User: A loop tryptophan stands out at this site on an FHA domain-containing protein from Geodermatophilaceae. How does this nanobody meet it?

Target: MDQLTGVLVRGRRPPLGLVVLDTGSTFVLDDDYLLGRDPENDPEVREGRLRPLRLDDNSGTMSRAHLEIRLQGWDVAVVDRGSANGTYVAAPGQQGWSAVVPQQPFVLGAGTQVGIGRRTFTFESPHGRL

Starting nanobody: QVQLVESGGGSVQPGESLRLSCQASGRISNILATAWYRQAPGKQRELVARILASGVTTYGDSAWGRFTISRDNTRNTVYLQMTSLNVEDTAVYYCNGVVILLGSSGPPEFYWGRGTQVTVSS

Backbone model:
């Protein structure tokens, strides 16, 4: 079961958009997140620097601490934590997917699909294109 | 379907070199990443090297400075050149591929080869 859990420090900034999961569930981006199969034990989550978002993964293709979502100014970026299978992106209207460079921030444009293992999400922004 | 076939494994003495090959075949539209992993008896599988379609490479701690990953786009083949081998490099080496299937618009699919044994002993 996909789940937003962990210690929450109240956000002080306007949300930069939504994460729309492949299941249809949505999460507001008003903080930094760690996505994975089992992110709650990660040191960054326990120290309150990242909010955990656990995604169910029966296939075992997603790492326990797979992907960070970081709010960088007014940008939303993803950072692959050195995951076993990598992180992949497809921009709106793109006919294919590309791999992100591990541990390097990749700024998401509105409508970008992100693949982590067999799970995906889409970044949606109220302002449309970036 | 996609098949990854490793080759080039074998037995060598410490200090020697080997070159592993991973050839991908099947209904492939694009290969987004190819990686080498290894697993020694009693140990967890670990990343050795990865090469992205862009050409960007990443190396695991055990491989840094001694191994080189490269790609031959004309043969759809990825190589791992291993130099200065030591006993701790003994493992089964696996090829991993991240593939967009021909005709697919969905997210990428993940494939593993059967592995090739590398043994380093004096």
């Amino acid at each position: 079961m996909d789940q937003l859990t962990g210690v929450l420090v109240r956000g002080r900034r306007p949300p930069l958009g939504l994460v729309v999961l492949d299941t249809g569930s949505t999460f507001v981006l008003d903080d930094d997140y760690l996505l994975g199969r089992d992110p709650e034990n990660d040191p960054e989550v326990r120290e309150g620097r990242l909010r955990p978002l656990r995604l169910d993964d029966n296939s075992g293709t997603m790492s326990r601490a797979h992907l960070e979502i970081r709010l960088q100014g007014w940008d939303v970026a993803v950072v692959d934590r050195g995951s076993a299978n990598g992180t992949y992106v497809a921009a709106p209207g793109q006919q294919g997917w590309s791999a992100v460079v591990p541990q390097q921030p990749f700024v998401l444009g509105a409508g970008t699909q992100v693949g982590i293992g067999r799970r995906t999400f889409t970044f949606e922004s109220p302002h449309g294109r970036l | 379907q996609v098949q990854l076939v490793e080759s080039g494994g074998g037995s060598v003495q410490p200090g020697e070199s080997l070159r592993l090959s991973c050839q991908a075949s099947g209904r492939i539209s694009n290969i987004l990443a190819t990686a080498w992993y290894r697993q020694a008896p009693g140990k967890q599988r670990e990343l050795v090297a990865r090469i992205l379609a862009s050409g960007v490479t990443t190396y695991g701690d055990s491989a840094w400075g001694r191994f080189t990953i490269s790609r031959d786009n004309t043969r759809n083949t990825v190589y791992l050149q291993m130099t200065s081998l030591n006993v701790e490099d003994t493992a089964v080496y696996y090829c991993n591929g991240v593939v967009i299937l021909l005709g697919s618009s969905g997210p990428p699919e993940f494939y593993w080869g059967r592995g090739t044994q590398v043994t380093v002993s004096s």

Model: That is the target's W97. With each chain numbered sequentially, binder L32 and P108 touch both W97 and nearby Y88, while I100 and P107 also meet W97. Binder F110 lies against target N85, Y88 and G117, L52 and V56 cover the patch at A99 and V101, and Y37 and R50 hydrogen-bond to the backbone of target A84. All structures and binding changes here come from a model's predictions, not from measurements.

User: Each round mutates the parent, the best design so far. What does L32->Y do in CDR1?

Model: The modelled interface deteriorates sharply. Leucine fits against target Y88 and W97, whereas the tyrosine variant has no reliable placement. The larger ring may crowd that space.

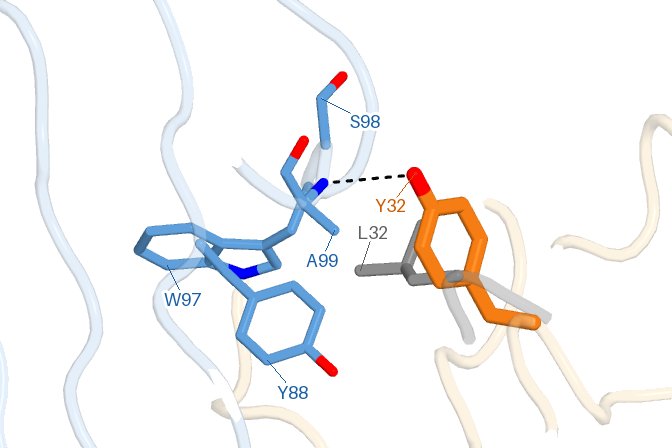
L32->Y near target Y88 and W97, with the old side chain gray, the new one orange and target residues blue. Throughout, dashed lines are the polar contacts of just the one model drawn; only those that persist from model to model count as bonds in the text.

User: And L52->H in CDR2 with P107->L in CDR3?

Model: The pair ranks far lower. L52 covers target A99 and V101, and P107 meets W97 and T120. The variant cannot be placed with confidence, and either mutation could be responsible.

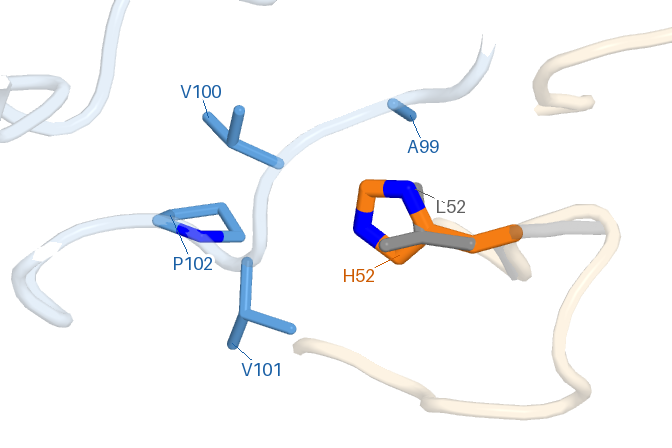
L52->H, laid onto the parent's pose, near target A99 and V101.

User: What about L52->S alone?

Model: Predicted binding is greatly reduced, with no dependable pose. Small, polar serine probably cannot replace leucine's hydrophobic cover over target A99 and V101.

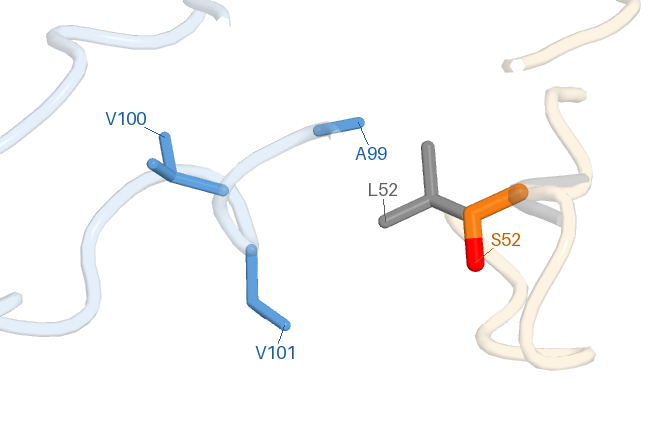
L52->S, laid onto the parent's pose, beside target A99 and V101.

User: How does P107->V fare?

Model: It is predicted to bind much more weakly, and its placement is uncertain. Valine is hydrophobic too, but may lack the ring shape or backbone restraint that seats proline against target W97 and T120.

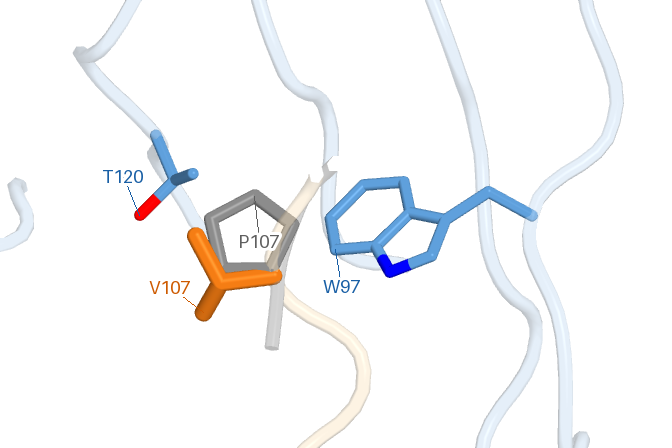
P107->V beside target W97 and T120.

User: Does I100->F in CDR3 change anything?

Model: It ranks far lower. Isoleucine touches target W97, but the phenylalanine variant finds no convincing pose. Its ring may be too bulky here.

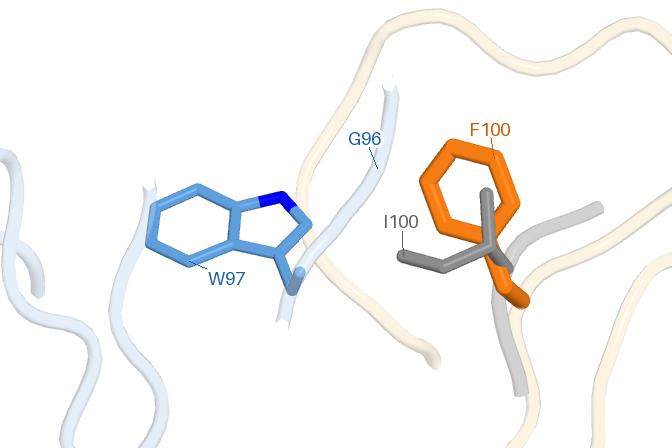
I100->F near target G96 and W97.

User: What happens with T34->S in CDR1 plus P107->Y?

Model: The modelled interface improves, and this becomes the parent. Y107 keeps proline's contacts with target W97 and T120, reaches G115 and hydrogen-bonds to the G117 backbone. Elsewhere, binder R50 gains a hydrogen bond to the target's S83 backbone, N96 gains one to N85, and Y37 settles against A84, while I100 leaves W97.

Position 34 has no steady contact before or after. Tyrosine's reach is a plausible explanation, but neither mutation is tested alone.

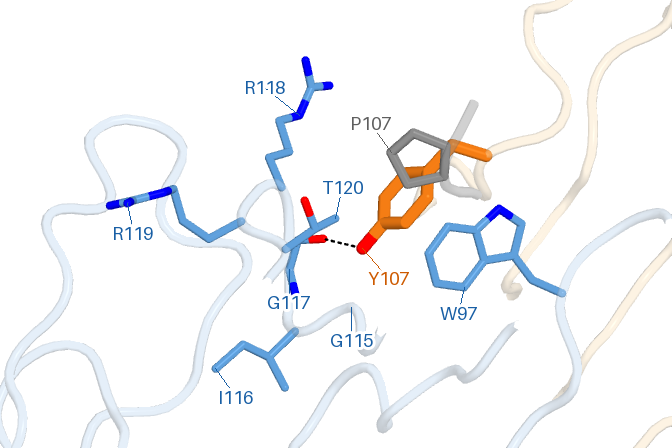
P107->Y among target W97, G115, G117 and T120.

User: What does L32->I do to this parent?

Model: It is predicted to weaken binding greatly. Isoleucine still touches target Y88 but loses W97. The two side chains are the same size, so branching closer to the backbone probably spoils the fit.

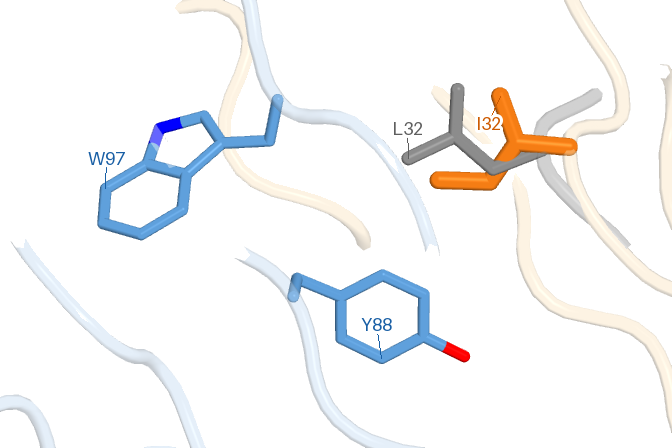
L32->I beside target Y88 and W97.

User: And F110->Y in CDR3?

Model: The modelled interface deteriorates badly, leaving no trustworthy pose. F110 now nestles among target T61, N85, Y88 and G117, where an added hydroxyl may find neither room nor a partner.

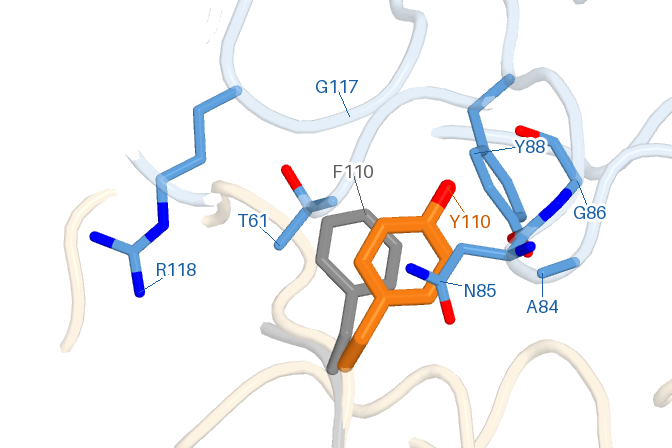
F110->Y, laid onto the parent's pose, among target T61, N85, Y88 and G117.

User: How about A33->S in CDR1?

Model: Predicted binding is improved, so S33 is carried forward. Both residues only graze target Y88. Binder V98 gains contact with target N85 while F110 loses Y88, but these shifts do not clearly explain the gain.

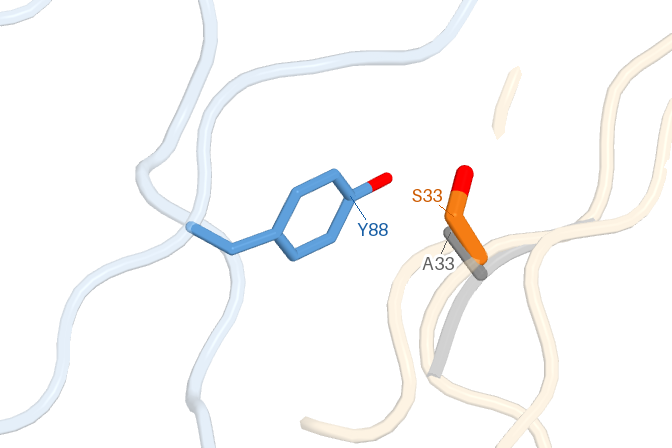
A33->S near target Y88.

User: What comes of L52->D together with Y107->F?

Model: This variant is predicted to bind far more weakly and has no reliable placement. Aspartate brings charge to the target's hydrophobic A99 and V101, while phenylalanine removes the hydroxyl near G117. This round alone cannot separate the two.

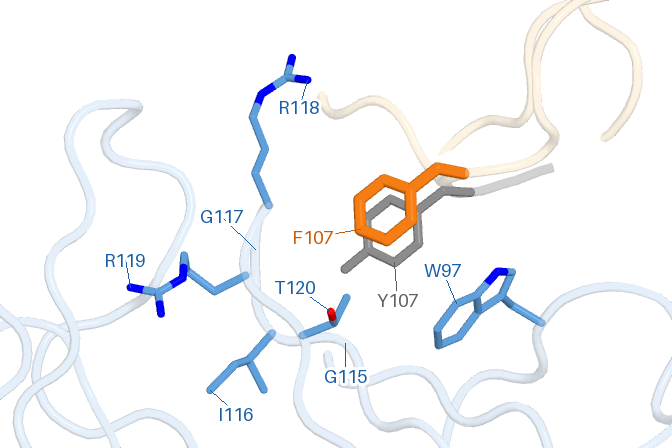
Y107->F near target W97, G117 and T120.

User: And G106->Y in CDR3?

Model: It ranks lower. Glycine only brushes target W97, whereas tyrosine rests against Q95. That new contact may not repay the loss of glycine's backbone freedom.

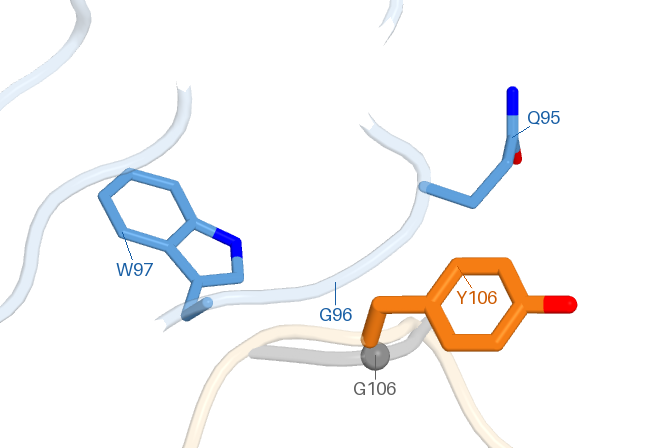
G106->Y near target Q95, G96 and W97.

User: What does Y107->F do by itself?

Model: Predicted binding is essentially unchanged, and the parent keeps tyrosine. Phenylalanine retains target W97 and T120 and picks up R118, while losing G115 and the hydrogen bond to G117. The ring thus seems to matter more than the hydroxyl, which points to L52->D as the problem in the earlier pair.

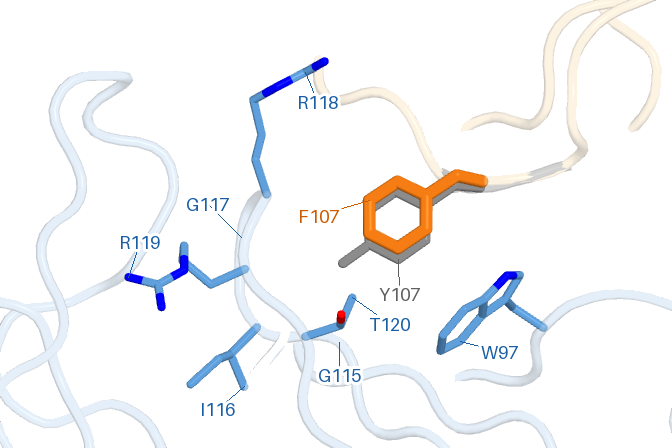
Y107->F among target W97, G117, R118 and T120.

User: How does P108->Y turn out?

Model: It is predicted to weaken binding severely. Proline tucks against target Y88 and W97, and the tyrosine variant cannot be positioned confidently. Extra bulk or a loosened CDR3 turn could be the cause.

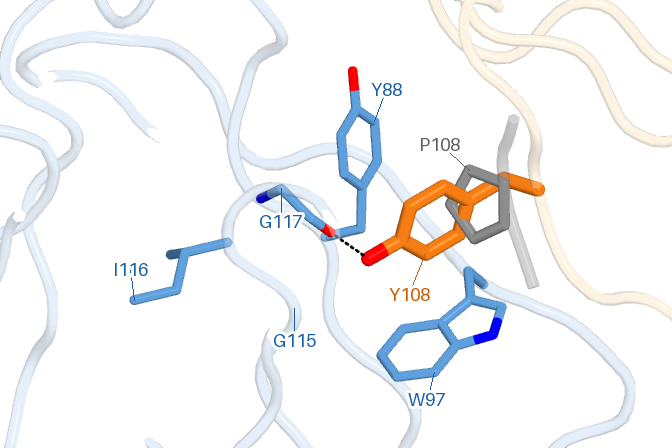
P108->Y beside target Y88 and W97.

User: What about Y107->V with E109->Y?

Model: The pair ranks far lower, with its pose in doubt. Valine removes the ring that spans target W97, G115 and T120, and tyrosine removes a negative charge lying just within reach of target R118. Valine's earlier showing at 107 makes it a suspect, though either could contribute.

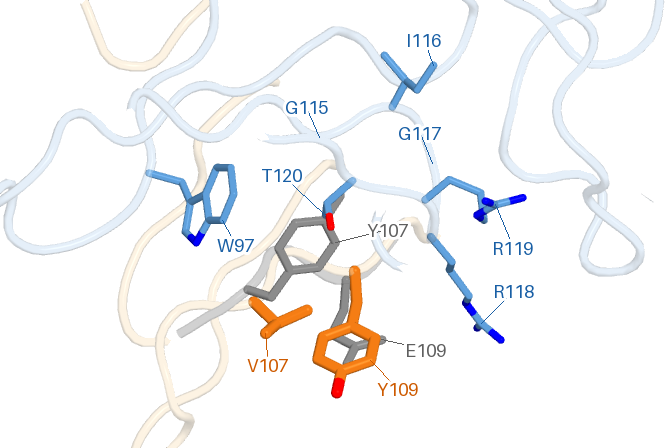
Y107->V and E109->Y, laid onto the parent's pose, near target W97, R118 and T120.

User: And V98->A in CDR3?

Model: The modelled interface improves greatly, giving a new parent. Alanine gives up valine's contact with target N85 but keeps Y88. Binder F110 regains Y88 and Y107 adds a hydrogen bond to the target's I116 backbone, although P108 loses W97. The smaller side chain may let its neighbors settle closer.

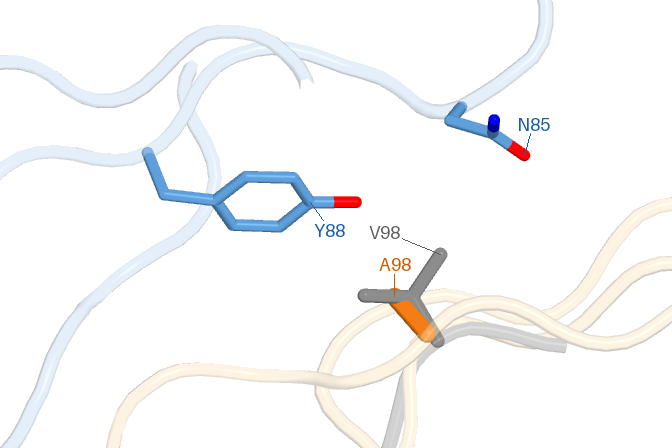
V98->A beside target N85 and Y88.

User: What follows from L32->D with Y107->P?

Model: Predicted binding is drastically reduced, and no clear pose emerges. Aspartate puts a charge against the target's aromatic Y88 and W97, while proline cannot make tyrosine's hydrogen bonds to I116 and G117. Their separate effects are unknown.

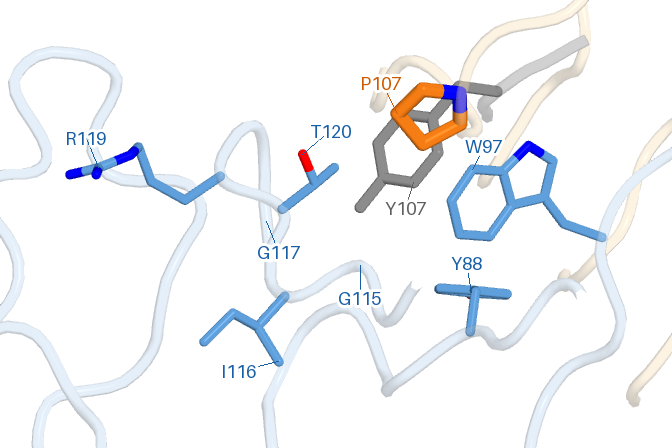
Y107->P near target W97, I116, G117 and T120.

User: And L32->H?

Model: It ranks much lower. Histidine keeps target Y88 but trades leucine's packing against W97 for a hydrogen bond to that residue's backbone. Binder Y37 also loses its bond to target A84. A polar link seems a poor substitute for leucine's fit.

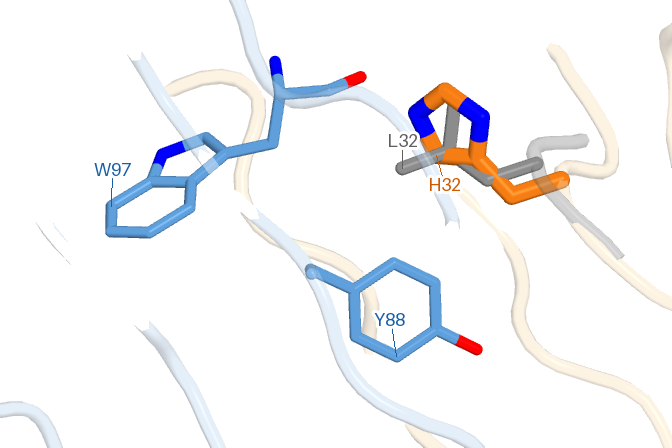
L32->H beside target Y88 and W97.

User: Which design ranks highest overall?

Model: The one carrying A33->S, T34->S, V98->A and P107->Y. It is predicted to bind much more tightly than the start, with a confidently modelled interface.

Final nanobody: QVQLVESGGGSVQPGESLRLSCQASGRISNILSSAWYRQAPGKQRELVARILASGVTTYGDSAWGRFTISRDNTRNTVYLQMTSLNVEDTAVYYCNGAVILLGSSGYPEFYWGRGTQVTVSS

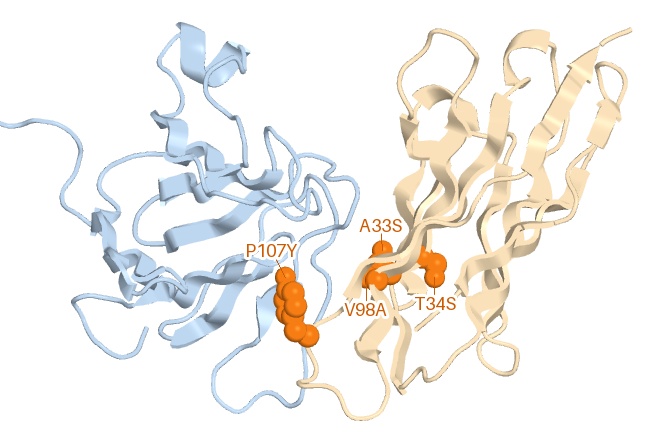
The final complex, with the target pale blue, the binder pale orange and side chains that differ from the start as orange spheres.

User: So what does this target want from a binder?

Model: The predictions favor closely fitted hydrophobic side chains around target Y88 and W97. On the binder, that means leucine at 32 touching both, small alanine at 98, proline at 108 and phenylalanine at 110. Position 107 suits an aromatic ring against target W97 and T120, with tyrosine and phenylalanine about equal where compared. L52, alongside V56, supplies hydrophobic cover for the target's A99 and V101 patch. Serine is favored at 33 for unclear reasons, and its value at 34 is unresolved.

Polar contacts complete the modelled interface: binder Y37 and R50 bond to the backbone of target S83 and A84, N96 bonds to N85, and E109 forms a salt bridge with R118. None of these binder residues is mutated alone.

The predictions argue against tyrosine at 32, 106, 108 or 110, phenylalanine at 100, isoleucine or histidine at 32, valine at 107, and small polar or charged residues at 52.